User: The target is a UPF0033 domain-containing protein from Betaproteobacteria: MQKGKAAPHPRPNAVLDIRGVSCPGPIVEAKKLLDAMQPGEVLQLISNCPGAPADVNAWVRTKSLELAAMHESARGEYEFYIRKK

The starting binder is a nanobody: DVQLQESGGGLVQAGGSLRLSCAASGSIDEFQQIGWWRQAPGKEREFVARIFRGGDIRLADSVKGRFTISIDSAENTLALQMNRLKPEDTAVYYCFAFLGDEYWGQGTQVTVSS

Predicted starting complex, target first:
């Protein structure tokens, strides 16, 4: 249950706003950027493709990644906070 | 396509300082990440420092307090100020940029003598 005025999430080190790109484009671009990031750093991925929640969840389970937070910021817009382990 | 050119490497005694520069062919403020990596003989290339678009800075633990990373937007260059250099800082230093893909300079040699 949400408390206060903002959903909890870690502070992102980098932001990739990739709204308007069809799935799986957001995952492809996020992977490239995360590969160039250091352990412990957090990427905020912003996407509005309908399959993003399922794709991101499946993707982080198979990699050295953690989905630290996720929420729908508007109808069909998603913010994912992905930590590189 | 992005081209990166390092300068400022050289030979310095332990305790000394050097300043590395990296000139970029595209607008340096547009990179998602820009930074420095280094490779010592017989070792893998290792992270030194970077700046994310928006200004978030990270330095490797081994260089914190000694190295400073910065961007000069007017000159369109990335700099690495290296103080209190140690022999273990000896390496080829590479400028690195990320804008959809990785871009690397050719490297500049830094040699720190005892």
């Amino acid at each position: 249950m949400q408390k206060g005025k903002a959903a909890p999430h870690p502070r992102p080190n980098a932001v990739l706003d990739i709204r308007g790109v069809s799935c799986p484009g957001p995952i492809v671009e996020a992977k490239k950027l995360l590969d160039a990031m250091q352990p412990g750093e957090v990427l905020q991925l912003i996407s509005n493709c309908p399959g993003a929640p399922a794709d991101v969840n499946a993707w982080v389970r198979t990699k050295s990644l953690e989905l630290a937070a996720m929420h729908e910021s508007a109808r069909g817009e998603y913010e994912f906070y992905i930590r590189k382990k | 396509d992005v081209q990166l050119q390092e300068s400022g490497g050289g030979l310095v005694q332990a305790g000394g300082s050097l300043r590395l520069s990296c000139a970029a062919s595209g607008s340096i403020d547009e990179f998602q990440q820009i930074g420095w990596w280094r490779q010592a003989p017989g070792k893998e290339r290792e992270f030194v420092a970077r700046i994310f678009r928006g200004g978030d800075i990270r330095l490797a633990d081994s260089v914190k307090g000694r190295f400073t990373i910065s961007i000069d937007s007017a000159e369109n260059t990335l700099a690495l100020q290296m103080n209190r250099l140690k022999p273990e800082d000896t390496a080829v230093y590479y400028c690195f940029a990320f804008l959809g893909d990785e871009y690397w300079g050719q490297g500049t040699q830094v040699t720190v003598s005892s």

Where do they meet?

Model: The site spans a target helix carrying Lys32, Leu33 and Ala36, the following stretch from Met37 to Glu41, and Asn13 and Ala14. The binder's CDR1 and CDR3 loops face the helix, its CDR2 loop covers the area around target Asn13 and Glu41, and its framework residue Phe47 rests on target Gln38. Numbering is sequential along each chain, not by an antibody scheme. All structures and shifts in binding here are predictions, not measurements.

User: Are Glu30Arg, Gln32Ile and Glu102Lys expected to increase the binder's affinity for the target?

Model: Yes, an increase is expected. Binder Glu102 only grazes target Ala36, whereas Lys102 forms a salt bridge with target Asp35. Binder Gln32 skims target Leu16 and Leu33, while Ile32 packs against Leu33. Position 30 has no lasting contact either way, and binder Phe98 loses its contact with target Ala36. Better charge pairing and nonpolar packing may both contribute. This design becomes the template, the best so far, on which further changes are made.

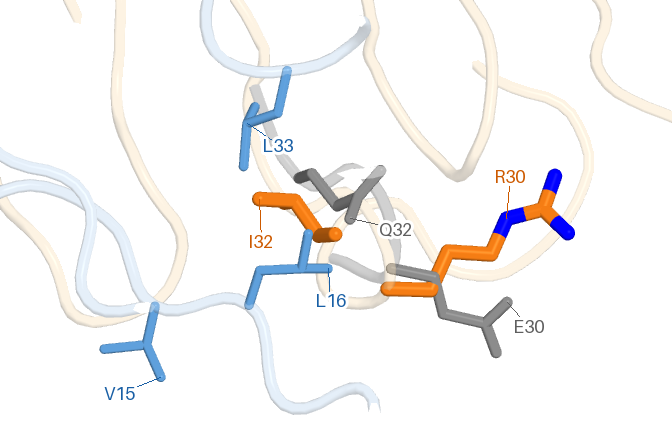
Gln32Ile and Glu30Arg with target Val15, Leu16 and Leu33; old side chains are gray, new ones orange and target residues blue. Dashes in these pictures mark polar contacts in a single prediction; the text counts only contacts that most of the models share.

User: How do Arg58Gln and Phe96Tyr affect recognition of the target?

Model: Recognition is predicted to suffer badly, so the template stays. Binder Arg58 lies against target Gln38, hydrogen-bonds to the Pro39 backbone and forms a salt bridge with Glu41. Glutamine is shorter and uncharged, and tyrosine adds a hydroxyl where binder Phe96 meets nonpolar target Ala36. Either could hurt, but the variant cannot be placed reliably, so its contacts are unknown.

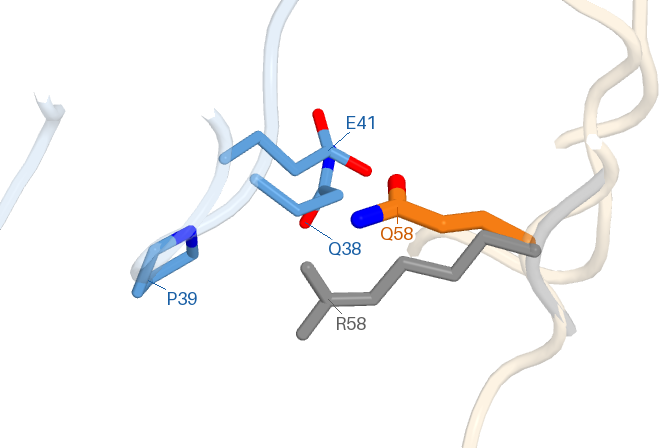
Arg58Gln laid onto the template's pose, with target Gln38, Pro39 and Glu41.

User: Evaluate the effect of Phe52Thr and Gly100Tyr on affinity.

Model: Predicted affinity decreases sharply, and neither change is kept. Binder Phe52 spreads across target Asn13, Ala14, Met37 and Glu41, a surface threonine is probably too small to cover. Tyrosine also adds bulk where binder Gly100 brushes target Glu29 and Lys32. No dependable bound structure emerges to test either explanation.

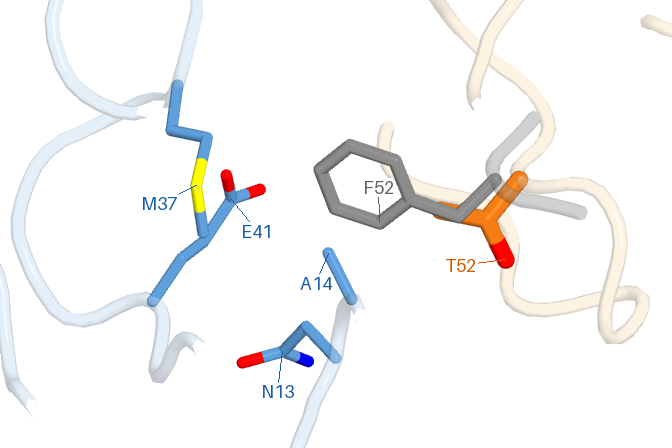
Phe52Thr overlaid on the template, with target Asn13, Ala14, Met37 and Glu41.

User: Predict the direction in which Arg50Gly and Phe52His shift affinity.

Model: Downward; a large drop is expected, with no clear binding position, and the template stands. Glycine cannot reproduce the salt bridge from binder Arg50 to target Glu41. Histidine keeps a ring at 52, but a smaller, more polar one that may suit target Ala14 and Met37 less well.

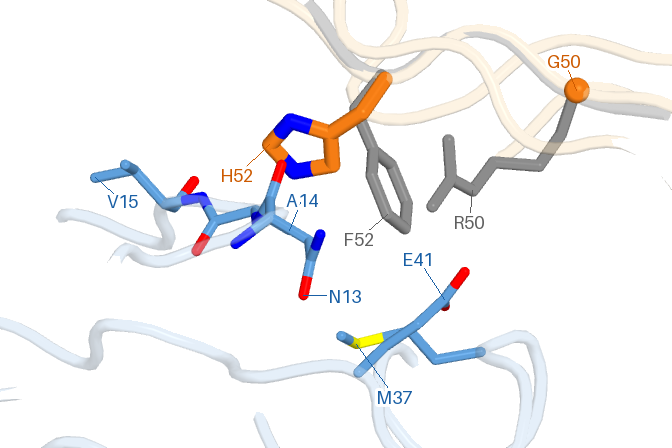
Phe52His and Arg50Gly in the template's pose, with target Asn13, Ala14, Met37 and Glu41.

User: Is binding gained or reduced with Asp56Gln, Arg58Ala and Lys102His?

Model: Greatly reduced, the prediction says, so these are set aside. In the template, binder Asp56 pairs with target Arg11 and hydrogen-bonds to target Asn13, while binder Arg58 and Lys102 pair with target Glu41 and Asp35. The variant's placement is uncertain, but its largely neutral replacements presumably give up those salt bridges.

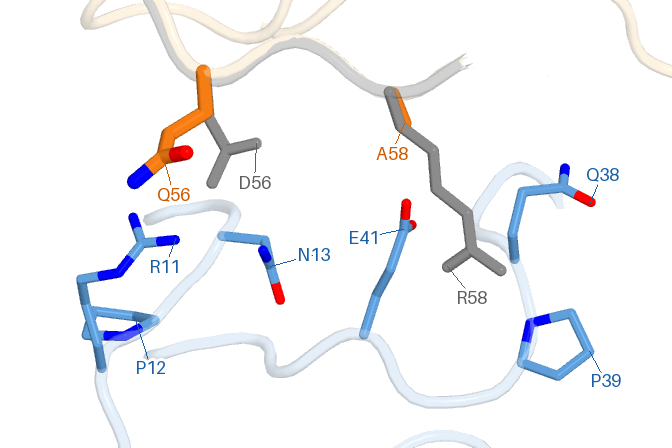
Arg58Ala and Asp56Gln overlaid on the template, with target Arg11, Asn13, Gln38 and Glu41.

User: Should Arg50Lys, Phe52Ser and Asp56Ser increase affinity?

Model: No; a large decrease is expected, and the template is unchanged. Lysine retains the charge that faces target Glu41, but the small serines probably forfeit the ring's packing on target Met37 and the acid's pairing with target Arg11. That is inferred from the old contacts, since the new ones are unresolved.

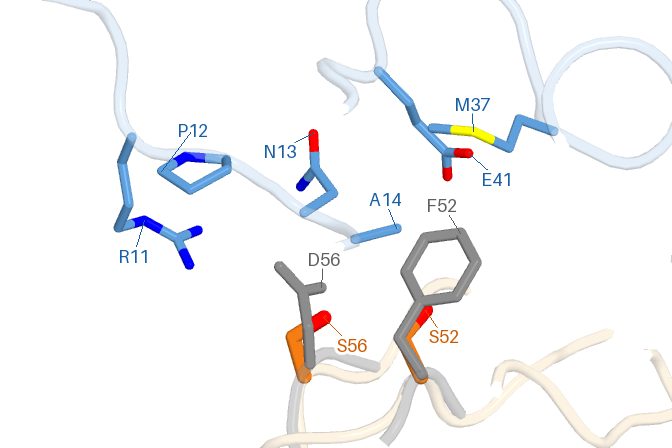
Phe52Ser and Asp56Ser in the template's pose, with target Arg11, Asn13, Met37 and Glu41.

User: Help me understand what Phe98Glu and Lys102Tyr do to recognition.

Model: Modelled recognition suffers severely, with no trustworthy pose, and both are dropped. Binder Phe98 lies against target Lys32 and Leu33. Glutamate might seem suited to that lysine, but it would bring a charge beside the leucine and remove a broad nonpolar face. Tyrosine, meanwhile, cannot keep binder Lys102's salt bridge to target Asp35.

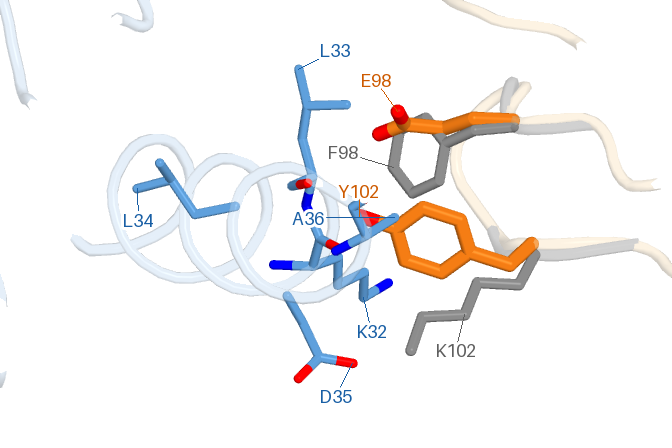
Lys102Tyr and Phe98Glu overlaid on the template, with target Lys32, Leu33 and Asp35.

User: Assess the effect of Arg50Lys and Phe52Ile on affinity.

Model: Computed affinity decreases steeply, so the template holds. These changes preserve positive charge and hydrophobicity, yet no convincing complex results. Shape may matter too: lysine lacks arginine's forked tip for engaging target Glu41, and isoleucine lacks phenylalanine's flat face. This step cannot separate their effects.

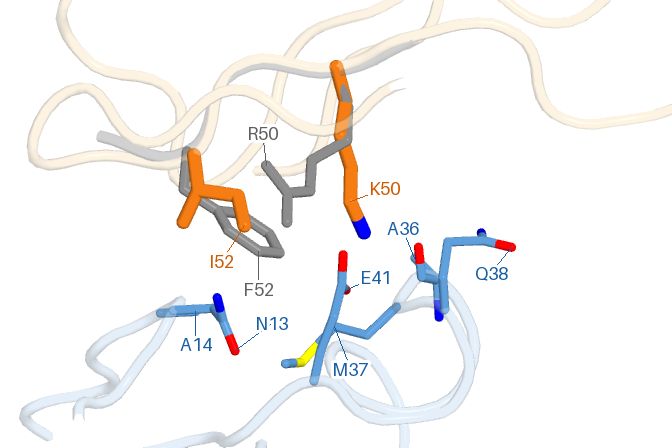
Phe52Ile and Arg50Lys in the template's pose, with target Asn13, Ala14, Met37 and Glu41.

User: Which way do Asp56Asn and Arg58Asp shift affinity?

Model: Far downward in the prediction, and neither carries forward. Asparagine could still hydrogen-bond to target Asn13 but has no charge for target Arg11. Aspartate at 58 puts an acid where arginine pairs with target Glu41, plausibly turning attraction into repulsion, although the new arrangement is undetermined.

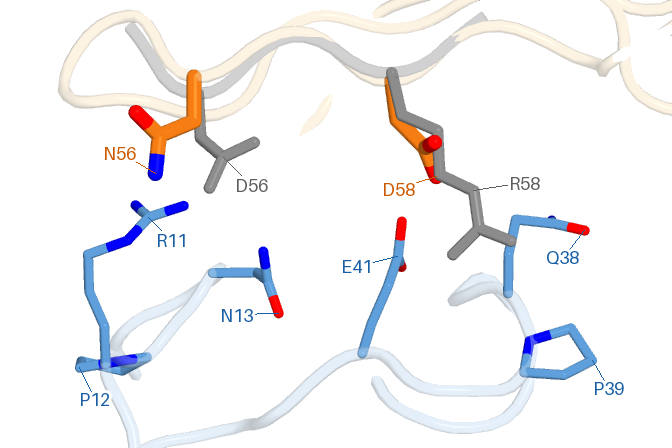
Arg58Asp and Asp56Asn overlaid on the template, with target Arg11, Asn13, Pro39 and Glu41.

User: Do Phe31Leu and Ile32Thr bring a gain or a reduction in binding?

Model: A gain is predicted, and this becomes the template. Neither phenylalanine nor leucine at binder position 31 holds a steady contact with the target, and Thr32 rests on target Leu33 as Ile32 does. Threonine shares isoleucine's branching near the backbone, which may preserve the fit, but the contacts do not explain the improvement.

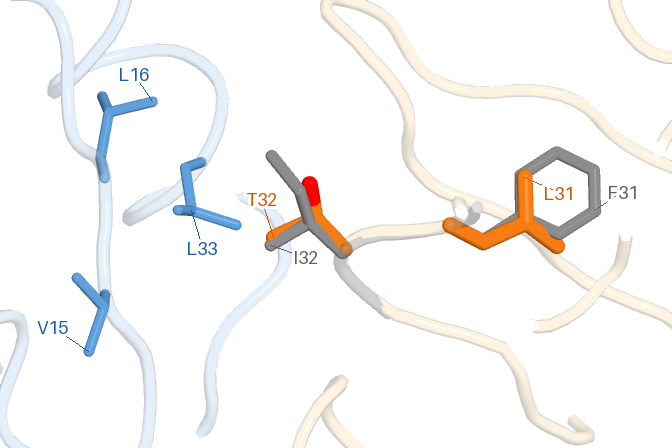
Ile32Thr and Phe31Leu with target Val15, Leu16 and Leu33.

User: Is higher affinity expected from Phe52Met, Phe96Ala and Gly100Glu?

Model: No; much lower affinity is expected, and the template stays. Flexible methionine may not match the ring's packing around target Met37, and alanine likely falls short of target Ala36. Glutamate at 100 would be near both target Lys32 and Glu29, so it could be attracted or repelled. Without a reliable structure, the cause remains open.

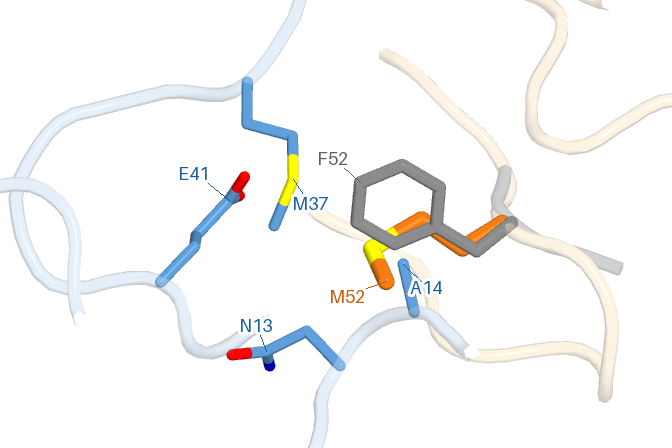
Phe52Met in the template's pose, with target Asn13, Ala14, Met37 and Glu41.

User: I wonder how Thr32Gln, Gln33Leu and Gly100Leu affect recognition.

Model: Predicted recognition suffers heavily, with no settled pose, and none is adopted. Binder position 32 returns to glutamine, which hardly reaches target Leu33 in the starting design. Leucine's side chain cannot make binder Gln33's hydrogen bond to the backbone of target Ala36, and leucine at 100 may crowd the helix or strain a loop that needs glycine.

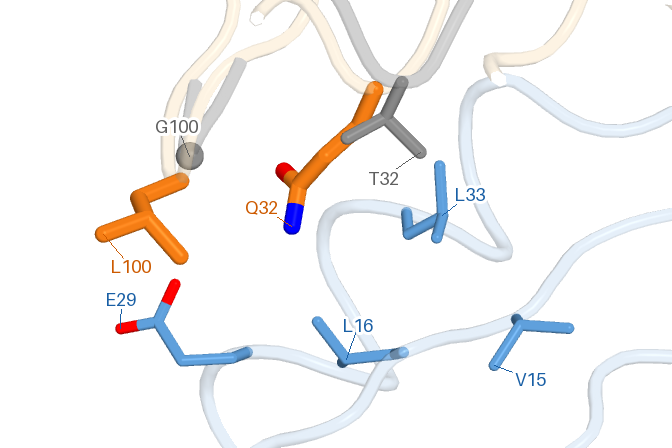
Gly100Leu and Thr32Gln with target Val15, Leu16, Glu29 and Leu33.

User: Evaluate what Asp56Met and Arg58Ser do to affinity.

Model: Modelled affinity decreases greatly, so the template is retained. Here binder Asp56 hydrogen-bonds to target Asn13, a role methionine is poorly equipped for. Serine has neither binder Arg58's charge for target Glu41 nor, presumably, its reach to the target's Pro39 backbone. The variant's own contacts cannot be established.

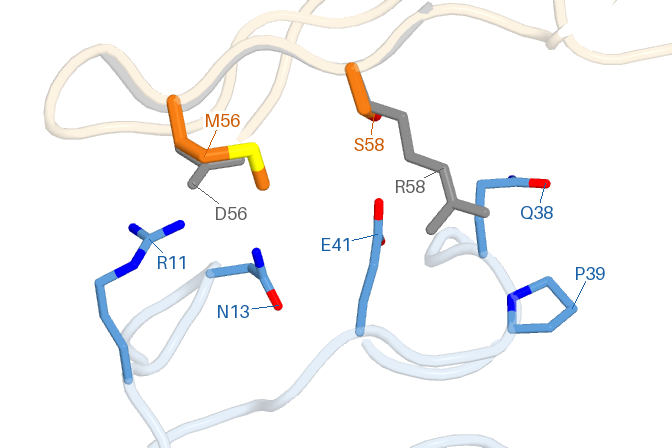
Asp56Met and Arg58Ser overlaid on the template, with target Asn13, Gln38, Pro39 and Glu41.

User: In which direction do Thr32Ile, Gln33Met and Asp101Asn move affinity?

Model: Upward; a large rise is predicted, making this the new template. Binder Ile32 keeps the contact with target Leu33. Binder Met33 packs against target Ala36 in place of glutamine's hydrogen bond to its backbone, so that bond appears dispensable. Binder Asp101 has no stable partner, whereas Asn101 hydrogen-bonds to target Lys32, and binder Phe98 now also reaches target Glu29. Together the changes seem to fit the helix better, though none can be credited alone.

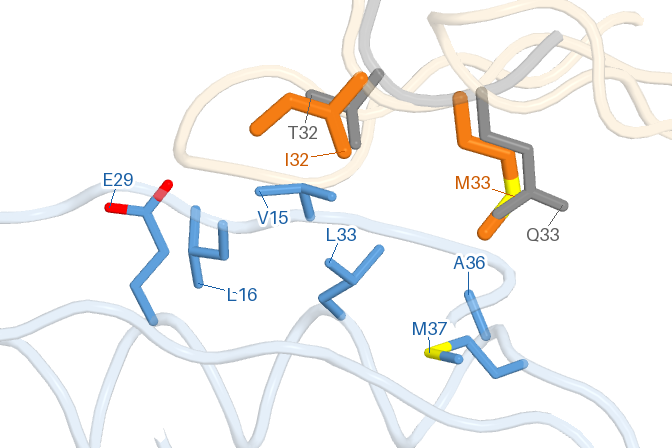
Thr32Ile and Gln33Met with target Glu29, Leu33, Ala36 and Met37.

User: Is binding gained or reduced with Met33Thr, Arg58Ser and Phe96Trp?

Model: Strongly reduced, by prediction, and the template stands. Binder Met33 and Phe96 both touch target Ala36, so shrinking one and enlarging the other may spoil that fit. Losing binder Arg58's hold on target Gln38, Pro39 and Glu41 could also account for it. No credible pose is available to decide.

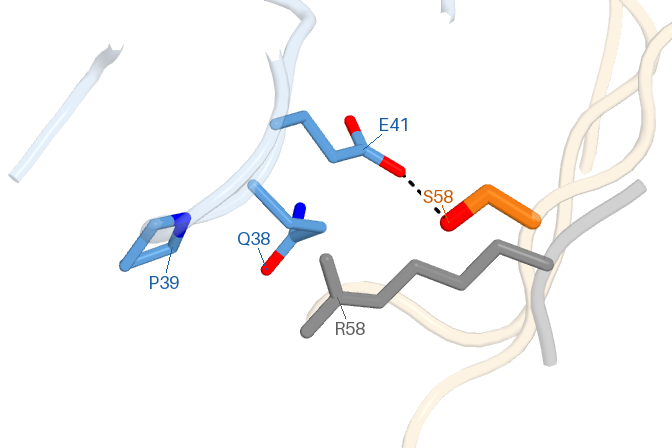
Arg58Ser with target Gln38, Pro39 and Glu41.

User: Are Arg50Tyr, Phe98Leu and Asn101Asp expected to raise affinity?

Model: No; a steep decrease is expected, and all are discarded. Tyrosine cannot form a salt bridge with target Glu41, and leucine offers less surface than binder Phe98 to target Glu29, Lys32 and Leu33. Aspartate might seem a better partner than binder Asn101 for target Lys32, yet it makes no lasting contact in earlier templates. How this variant sits is unclear.

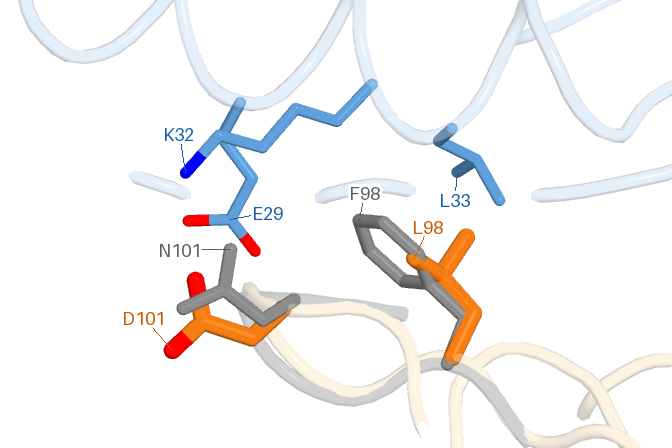
Phe98Leu and Asn101Asp in the template's pose, with target Glu29, Lys32 and Leu33.

User: What happens to recognition with Phe52Arg, Arg53Lys and Arg58Glu?

Model: It is computed to suffer greatly, with no well-defined complex, so the template remains. Arginine brings charge to the patch binder Phe52 covers, including target Ala14 and Met37, and glutamate at 58 probably repels target Glu41. Binder Arg53 only brushes target Val15, so its replacement may matter less.

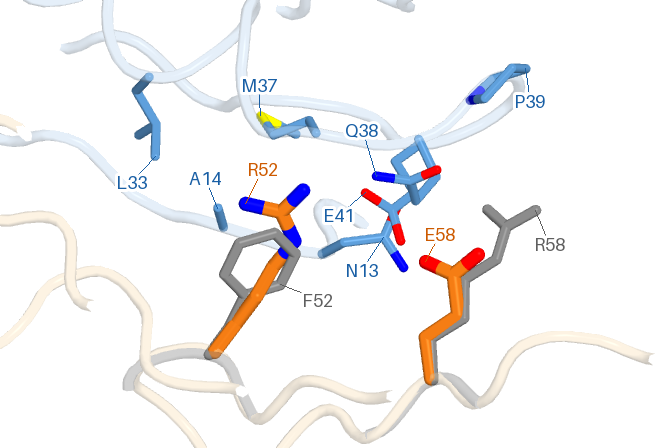
Phe52Arg and Arg58Glu overlaid on the template, with target Ala14, Met37, Gln38 and Glu41.

User: Which design is best overall?

Model: The template from the Thr32Ile, Gln33Met and Asp101Asn step: DVQLQESGGGLVQAGGSLRLSCAASGSIDRLIMIGWWRQAPGKEREFVARIFRGGDIRLADSVKGRFTISIDSAENTLALQMNRLKPEDTAVYYCFAFLGNKYWGQGTQVTVSS

Relative to the start, it carries Glu30Arg, Phe31Leu, Gln32Ile, Gln33Met, Asp101Asn and Glu102Lys. Its interface is confidently modelled, and its predicted binding is far better.

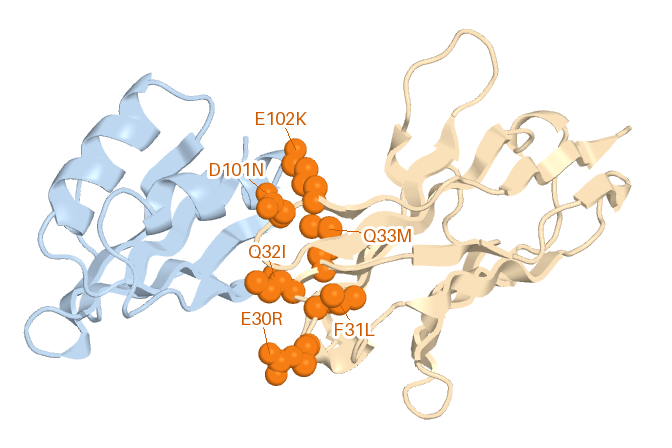
The final complex, with the target pale blue, the binder pale orange and side chains that differ from the start as orange spheres.

User: What does this target want from a binder?

Model: The predictions favor keeping CDR2 intact: arginines at 50 and 58 for target Glu41, phenylalanine at 52 for the patch around target Ala14 and Met37, and aspartate at 56 for target Asn13. Binder Phe47 adds packing on target Gln38, though no step tests it.

Along the helix, they favor nonpolar packing with polar partners alongside. Binder Ile32 meets target Leu33, where threonine is also tolerated; binder Met33 and Phe96 cover target Ala36; and binder Phe98 spans target Glu29, Lys32 and Leu33. Binder Asn101 supplies a hydrogen bond to target Lys32, and binder Lys102 a positive charge for target Asp35.

They disfavor replacing the interface phenylalanines, removing or reversing the paired charges, and putting large side chains at binder Gly100. Every step combines changes, so these preferences for individual positions remain inferences.